The target is a putative archaeal flagellar protein D/E from Halolamina pelagica, possibly just one domain of it. The site is a largely helical surface with a few loop residues, and the binder is an antibody Fv.

Target: MLLETIPDGYAGEVLVMEWLATLMERSGPAGAFRAVDYYENVGWISPTVEQRLVDVIGGPALDVFVDPTQPREPTAEEHAVSHEYLRVMARMNEI

Starting design: VH: QVQLQQSGPGLVKPSGTLSLTCAVSGASITDVALWSWVRQSPGRGLEWIGGIYYPGGTLYSPSLKSRVTMSVDQPKNQFSLHLTSVTAADTAVYYCARESQLGPYWGQGTLVTVSS VL: DIQLTQSPSSLSVSVGDRVTITCRASQAINYLLAWYQQKPGKAPKLLLYAASYLDSGVPSRFSGSGSGTDFTLTISSLQPEDFATYYCQHSSGYTFFGGGTKVEIK

In silico complex, binder last:
């Protein structure tokens, strides 16, 4: 398990918003939901983190322009970006 | 304590293949982590070669992608680097690394010289 | 493809000096920027991650700031053990390093 919980406070909120905005711009909401489900299945995130991320993607707090001509499956590069955000947040929890 | 022990030949002939192995102790190669290779040429800076975002996939530096492969040997708890068609420009100190929630762990470094 | 340009490439300083090193990205990047310290014959050591967060055990004289394209590492009062080469690093799946800044004794 890489990330059990999102770091408390503003730092966790900023990183989640930045990360999910990036993911949704490339893959759209459907791609982002599939990516987050995949991350829980492979043990990158806990079910608690997954539920929080699903709520952010589906909620009004994150309003991201999605290129209507380019929604697609997340690429290996986009998954590697996700992995990086998760490692950074996990390190913040270990302080 | 996680430790990374590098092995492999320090001298490679031009046009040959550079092969290095990183043995992991204190952690499993199947742990969720980034497993990477970085090199540093004499008088030059650090250059990322590639990483395994376990589980999930592998990315290689665009400048090296055509010549590089990385692999995991799960039974031996090791990961490896192969770089083909080497030239003198590939002479460098090579490092393996592991990153997870506890930050990066680096191997000891291996100087690889490409010379006739 | 992102290039990180560090300035200066080297500097000659005295113990107690304030040191500022800059890292400029070729395009706007997120906060996933790290700073490493490397001494001769040793693997790099992580100093800061996420632009401004100190790694465990790093002295408070080190600080980082910046966003977008311009990032800085500051050593508020240089100590003898701080003579080293410093690298910035950005990761966006692919990892990019700056060219390094050698901090040496005047």
């Amino acid at each position: 398990m890489l990330l059990e919980t999102i770091p408390d406070g503003y730092a966790g909120e900023v990183l989640v918003m930045e990360w999910l905005a990036t993911l949704m711009e490339r893959s759209g909401p459907a791609g982002a939901f599939r990516a987050v489900d995949y991350y829980e299945n492979v043990g990158w995130i806990s079910p608690t983190v997954e539920q929080r991320l699903v709520d952010v993607i589906g909620g009004p707090a994150l309003d991201v322009f999605v290129d209507p001509t380019q929604p697609r499956e997340p690429t290996a590069e986009e998954h590697a970006v996700s992995h990086e955000y998760l490692r950074v947040m996990a390190r913040m929890n270990e302080i | 304590q996680v430790q990374l022990q590098q092995s492999g030949p320090g001298l490679v002939k031009p046009s040959g293949t550079l092969s290095l192995t990183c043995a992991v102790s204190g952690a499993s190669i199947t742990d969720v982590a980034l497993w990477s290779w970085v090199r540093q040429s004499p008088g030059r800076g650090l250059e990322w070669i590639g990483g395994i975002y376990y589980p999930g996939g592998t990315l290689y530096s665009p400048s090296l992608k055509s010549r590089v492969t990385m692999s995991v040997d799960q039974p031996k708890n090791q990961f490896s680097l192969h770089l083909t068609s080497v030239t003198a420009a590939d002479t460098a100190v090579y490092y393996c690394a592991r990153e997870s929630q506890l930050g990066p762990y680096w191997g000891q470094g291996t100087l690889v010289t490409v010379s006739s | 493809d992102i290039q990180l340009t560090q300035s200066p490439s080297s500097l000659s300083v005295s113990v107690g000096d304030r040191v500022t090193i800059t890292c400029r990205a070729s395009q706007a990047i997120n906060y996933l920027l790290a700073w490493y310290q490397q001494k001769p014959g040793k693997a790099p050591k992580l100093l800061l991650y996420a632009a401004s967060y100190l790694d465990s055990g790093v002295p408070s004289r080190f600080s980082g700031s910046g966003s977008g394209t311009d990032f800085t590492l500051t050593i508020s009062s240089l100590q003898p053990e701080d003579f080293a080469t410093y690298y910035c690093q950005h990761s966006s799946g692919y990892t990019f390093f700056g060219g390094g800044t050698k901090v040496e004794i005047k």

Structures and outcomes here are computational predictions for the interface, not measurements. Numbering is sequential along each chain. Binder residues are marked VH or VL, and unmarked residues belong to the target. Each step is compared with the parent sequence, the best design so far.

## Step 1

Which binds the target more tightly, the VH Pro55Gly + VH Gln101Lys variant or the parent sequence?

Prediction: The variant, so both changes carry forward. In CDR-H2, VH Gly55 trades proline's contacts with Val42 and Trp44 for a backbone hydrogen bond to Tyr38. In CDR-H3, VH Lys101 still rests against Ala90 and Glu94 and adds a backbone hydrogen bond to Arg91. Either change could account for the gain.

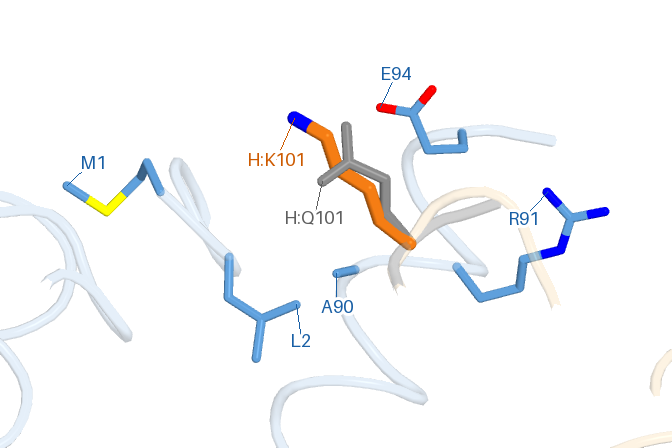
VH Gln101Lys near Ala90, Arg91 and Glu94, with the old side chain gray, the new one orange and target residues blue. Throughout, dashed lines are the polar contacts of just the one model drawn; a bond that most other predictions lack is treated as absent in the text.

## Step 2

Might VH Tyr54Trp + VH Gly55Asp be expected to bind more poorly?

Prediction: Yes, far more poorly. The original CDR-H2 pair makes backbone hydrogen bonds to Trp44 and Tyr38, whereas the variant cannot be placed reliably. Added bulk may disturb this turn, though neither change is tested alone.

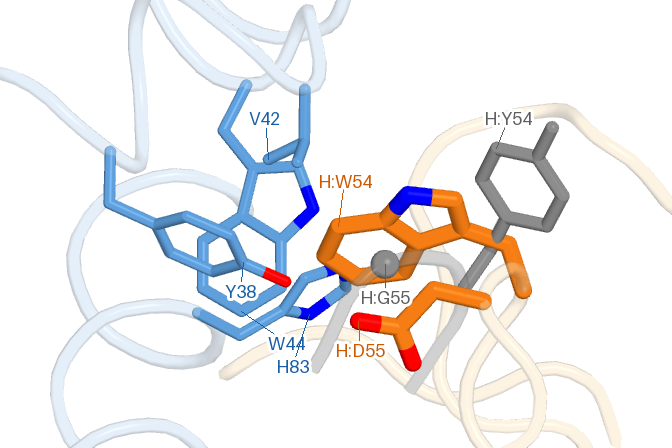
VH Tyr54Trp + VH Gly55Asp laid onto the parent's pose, near Tyr38 and Trp44.

## Step 3

What is the call on VL Tyr31Arg: keep, cut or indifferent?

Prediction: Keep; binding improves. The CDR-L1 tyrosine touches Val14 and makes a backbone hydrogen bond to Glu18. Arginine lies along Val14, Leu15 and Glu18 and forms a salt bridge with Glu18. Its long stem and positive tip seem to suit a hydrophobic patch beside an acid.

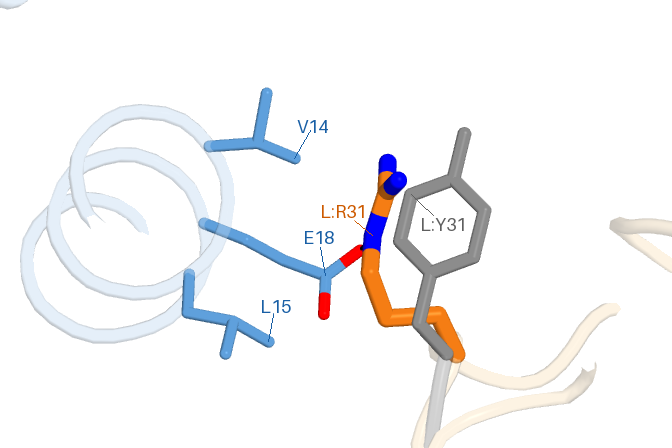
VL Tyr31Arg with Val14, Leu15 and Glu18.

## Step 4

Does the VH Gly55Tyr variant hold onto the target as well as before?

Prediction: No, much less well. The ring meets Trp44, but the backbone bonds from VH Gly55 to Tyr38 and VH Tyr54 to Trp44 disappear. VH Glu99 also ends up near the like-charged Glu84. Together with the proline and aspartate results, this suggests the turn prefers glycine's small size and flexibility.

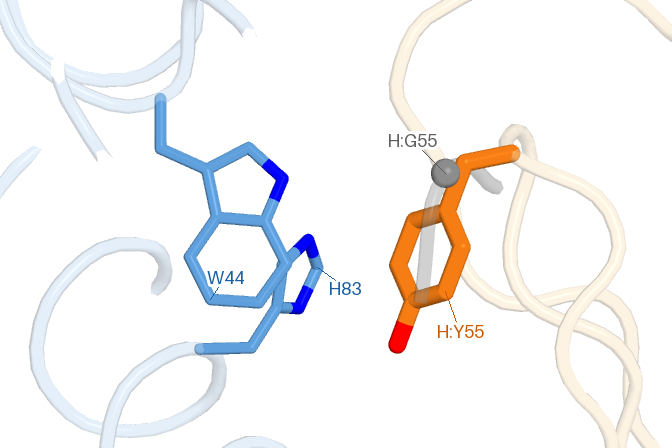
VH Gly55Tyr near Trp44 and His83, with the old binder laid onto the new pose.

## Step 5

Is the VL Tyr94Lys variant a stronger binder?

Prediction: No, it is far weaker. The CDR-L3 tyrosine rests against Glu77, which lysine only grazes despite its opposite charge. The ring's broad surface probably offers more than an unpaired charge.

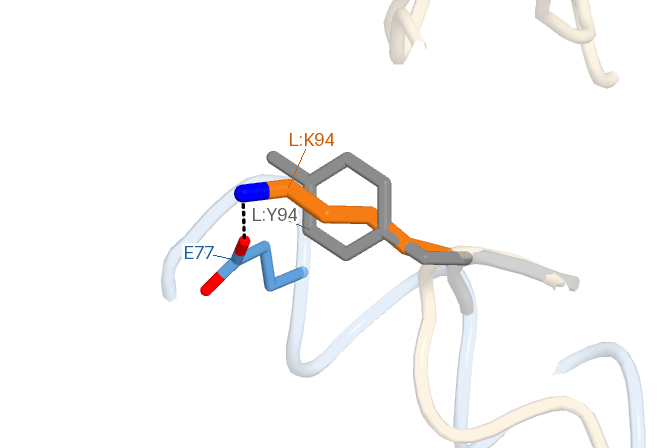
VL Tyr94Lys beside Glu77.

## Step 6

Does VL Asp55Trp + VL Ser56Gln affect how the binder binds?

Prediction: It seems to: binding weakens sharply. In CDR-L2, tryptophan leans on Arg91 but cannot reproduce aspartate's salt bridge, while VL position 56 stays peripheral. VH Lys101 also loses its backbone bond to Arg91. A bulky ring may unsettle this region, although the two changes are not separated.

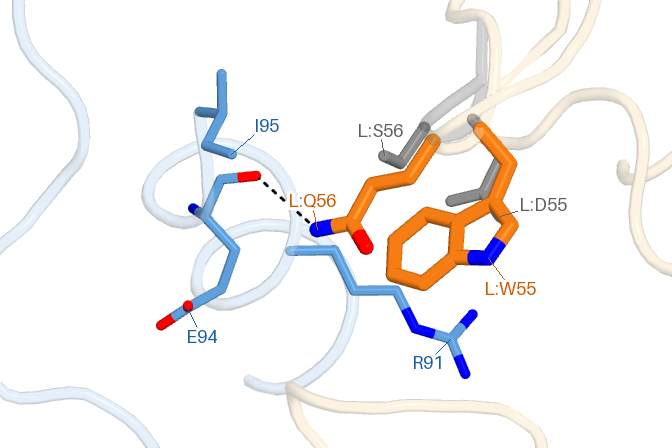
VL Asp55Trp + VL Ser56Gln with Arg91, Glu94 and Ile95.

## Step 7

Between VH Tyr53Phe + VH Gly56Glu and the parent sequence, which binds more tightly?

Prediction: Neither; they look equivalent, and the parent stays. Phenylalanine keeps the contacts with Ala80 and His83 but lacks the hydroxyl for bonding to Glu84. Where glycine scarcely reaches Trp44, glutamate meets Tyr38, Trp44 and His79 and hydrogen-bonds to Tyr38. Loss and gain may cancel.

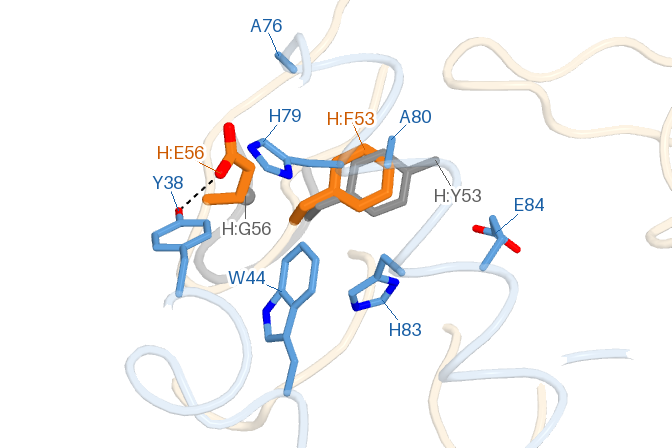
VH Tyr53Phe + VH Gly56Glu among Tyr38, Trp44, His79, Ala80, His83 and Glu84.

## Step 8

Should VH Leu102Asn be expected to weaken binding?

Prediction: No; binding should be similar, so the parent is retained. Backbone bonds to Arg91 from VH Lys101 and VH Leu102 give way to one from VH Gly103. The leucine side chain appears to contribute little.

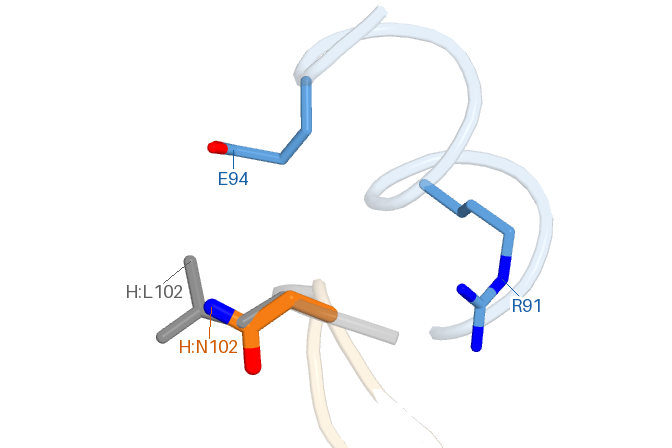
VH Leu102Asn near Arg91 and Glu94.

## Step 9

Keep, cut or indifferent: how does VH Val32Tyr + VL Arg31Tyr fare?

Prediction: Cut; binding worsens greatly. In CDR-H1, VH Tyr32 retains valine's contacts with Leu2 and Trp44, adding Met1, Gly43 and a backbone bond to His83. However, VL Tyr31 gives up Leu15 and the Glu18 salt bridge. Reversing step 3 probably explains part of the drop, and the effect of VH Tyr32 alone is unknown.

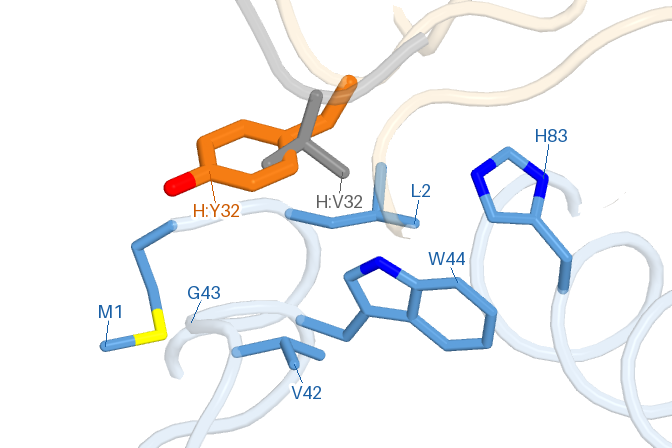
VH Val32Tyr with Met1, Leu2, Gly43, Trp44 and His83.

## Step 10

With VL Tyr53Lys, does the binder grip the target as well as before?

Prediction: No, far less well. The CDR-L2 tyrosine covers Ala11 and Met92, and the lysine variant has no dependable pose. A slender chain with a compact charged tip may be a poor cover for this nonpolar patch.

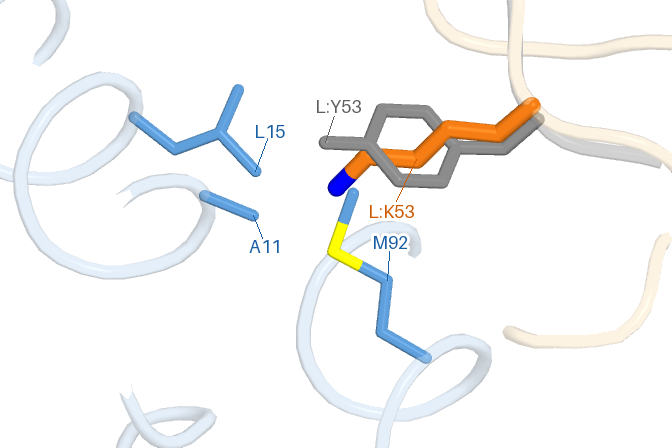
VL Tyr53Lys laid onto the parent's pose, near Ala11, Leu15 and Met92.

## Step 11

Does VH Ser100Gly + VL Asp55Gln make a stronger binder?

Prediction: No, it binds about as well and is not adopted. VH position 100 remains at the fringe of Arg87. Glutamine loses the salt bridge to Arg91, but VH Glu99 forms one instead. That substitute partner may explain why losing the aspartate is tolerated here.

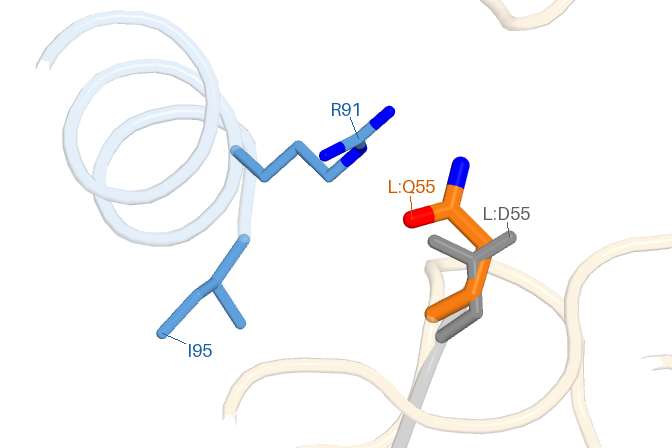
VL Asp55Gln near Arg91 and Ile95.

## Step 12

Is binding affected by VL Asn30Arg + VL Ser92Asn?

Prediction: Apparently so: it weakens greatly. In the parent, VL Asn30 hydrogen-bonds to Tyr85, and VL Ser92 brushes Glu77 and Val81. The variant's placement is too uncertain to show which larger side chain is responsible.

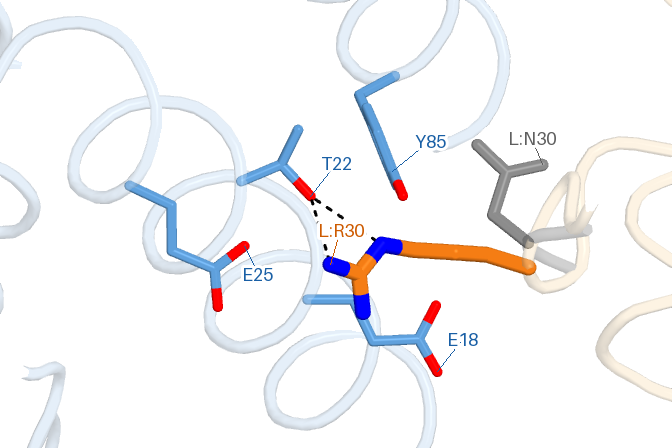
VL Asn30Arg with Glu18, Thr22, Glu25 and Tyr85.

## Step 13

Compare VH Lys101Ser + VL Asp55Phe with the parent sequence: which binds more tightly?

Prediction: The parent, by a wide margin. Serine bonds to Glu84 in place of lysine's contacts with Ala90, Arg91 and Glu94. Phenylalanine touches Arg91 without a salt bridge, and VL Arg31 loses its bridge to Glu18. The result echoes the tryptophan in step 6, though either change could contribute.

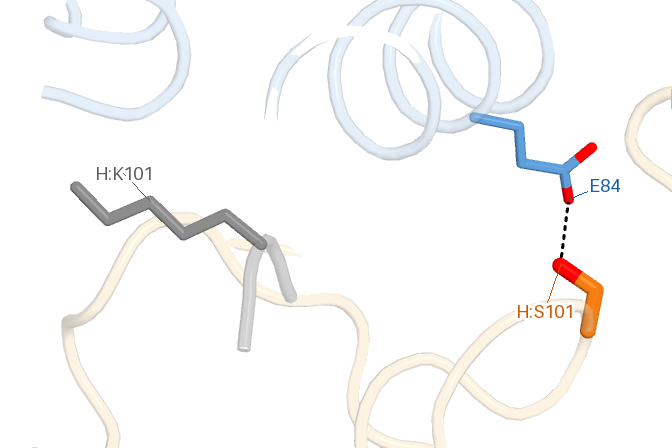
VH Lys101Ser near Glu84, with the old binder laid onto the new pose.

## Step 14

Might VH Leu102Tyr + VL Leu32Glu bind the target more poorly?

Prediction: Yes, much poorer binding is expected, and no reliable pose emerges. In the parent, VH Leu102 bonds to Arg91 through its backbone, while VL Leu32 nestles against Glu84, Tyr85 and Val88. Putting an acid beside Glu84 is a plausible cause, but is not tested alone.

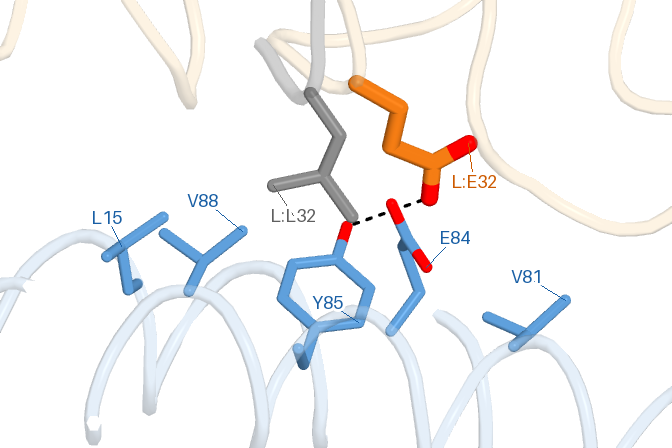
VL Leu32Glu among Leu15, Val81, Glu84, Tyr85 and Val88.

## Step 15

Is VH Ser100Thr one to keep, cut or regard with indifference?

Prediction: Cut; binding is far worse. Serine skims Arg87, and threonine skims both Arg87 and Arg91. VH Lys101 even gains a salt bridge to Glu94, so the contacts do not explain the loss. Since glycine is tolerated in step 11, threonine's branching may strain CDR-H3.

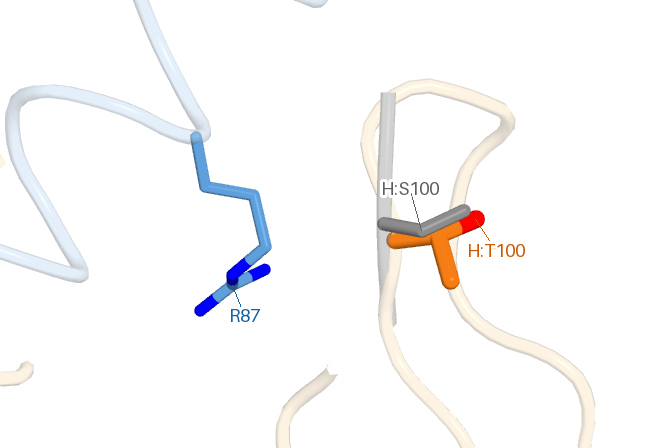
VH Ser100Thr beside Arg87.

## Step 16

Does VH Gly56Ile + VH Leu102Phe hold the target as well as before?

Prediction: Yes, and even better, so both changes carry forward. Isoleucine fills space against Trp44, Ala76, His79 and Ala80 that glycine leaves open. Phenylalanine preserves the backbone bond to Arg91 and adds contact with Glu94, while VL Tyr94 gains a hydrogen bond to Glu77. Fuller packing probably helps, but the credit cannot be divided.

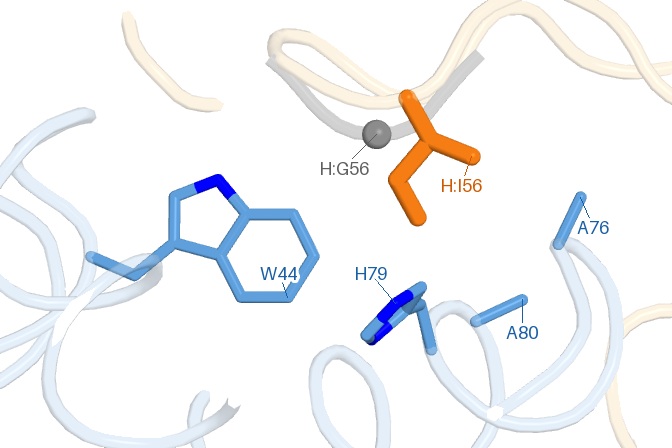
VH Gly56Ile with Trp44, Ala76, His79 and Ala80.

## Step 17

Is the VH Glu99Arg + VL Tyr53Leu variant a stronger binder?

Prediction: No, it is much weaker, with no trustworthy pose. Arginine replaces the salt-bridge partner of Arg87 with a like charge, and leucine removes the ring covering Ala11 and Met92. Repulsion is plausible, though both changes may matter.

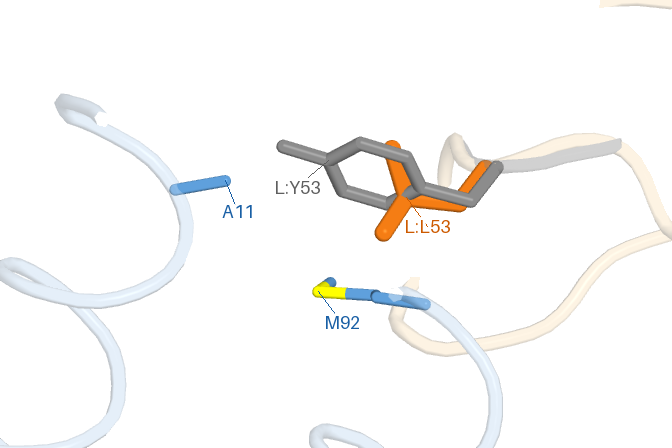
VL Tyr53Leu laid onto the parent's pose, near Ala11 and Met92.

## Step 18

Does VL Tyr53Arg alter binding?

Prediction: It doesn't appear to, and the parent stays. Arginine loses tyrosine's contact with Ala11 but keeps Met92. Its flat tip may imitate a ring better than lysine's does, so positive charge alone seems unlikely to explain step 10, although the parents differ.

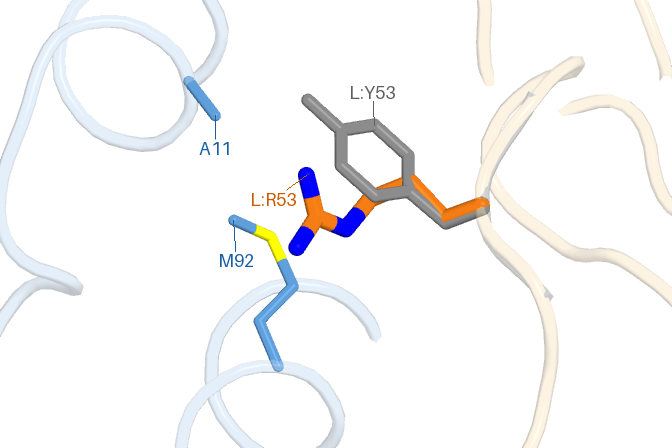
VL Tyr53Arg with Ala11 and Met92.

## What the target wants

The best design comes from step 16 and carries VH Pro55Gly + VH Gly56Ile + VH Gln101Lys + VH Leu102Phe + VL Tyr31Arg. It is predicted to bind far better than the start, with a confidently modelled interface.

Final design: VH: QVQLQQSGPGLVKPSGTLSLTCAVSGASITDVALWSWVRQSPGRGLEWIGGIYYGIGTLYSPSLKSRVTMSVDQPKNQFSLHLTSVTAADTAVYYCARESKFGPYWGQGTLVTVSS VL: DIQLTQSPSSLSVSVGDRVTITCRASQAINRLLAWYQQKPGKAPKLLLYAASYLDSGVPSRFSGSGSGTDFTLTISSLQPEDFATYYCQHSSGYTFFGGGTKVEIK

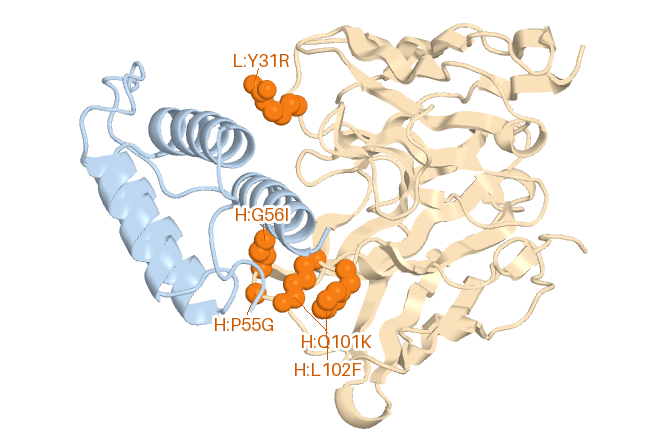
The final complex, with the target pale blue, the binder pale orange and side chains that differ from the start as orange spheres.

The predictions favor well-placed charge partners: VL Arg31 for Glu18, VH Glu99 for Arg87, and an acid for Arg91, normally VL Asp55. Only the arginine's benefit is isolated by a single change.

Around Tyr38 and Trp44, they favor VH Gly55 with hydrophobic VH Ile56 beside it. Near Arg91 and Glu94, the best design pairs long, positive VH Lys101 with aromatic VH Phe102, though asparagine is tolerated at the latter position. It also retains VL Leu32 against Tyr85 and Val88, VL Tyr94 against Glu77, and a flat side chain over Met92 at VL 53, where tyrosine and arginine fare alike.

The clearest changes to avoid are tyrosine at VH 55, threonine at VH 100, and lysine at VL 53 or VL 94. Paired changes also caution against aromatic rings at VL 55 and like charges facing Glu84 or Arg87.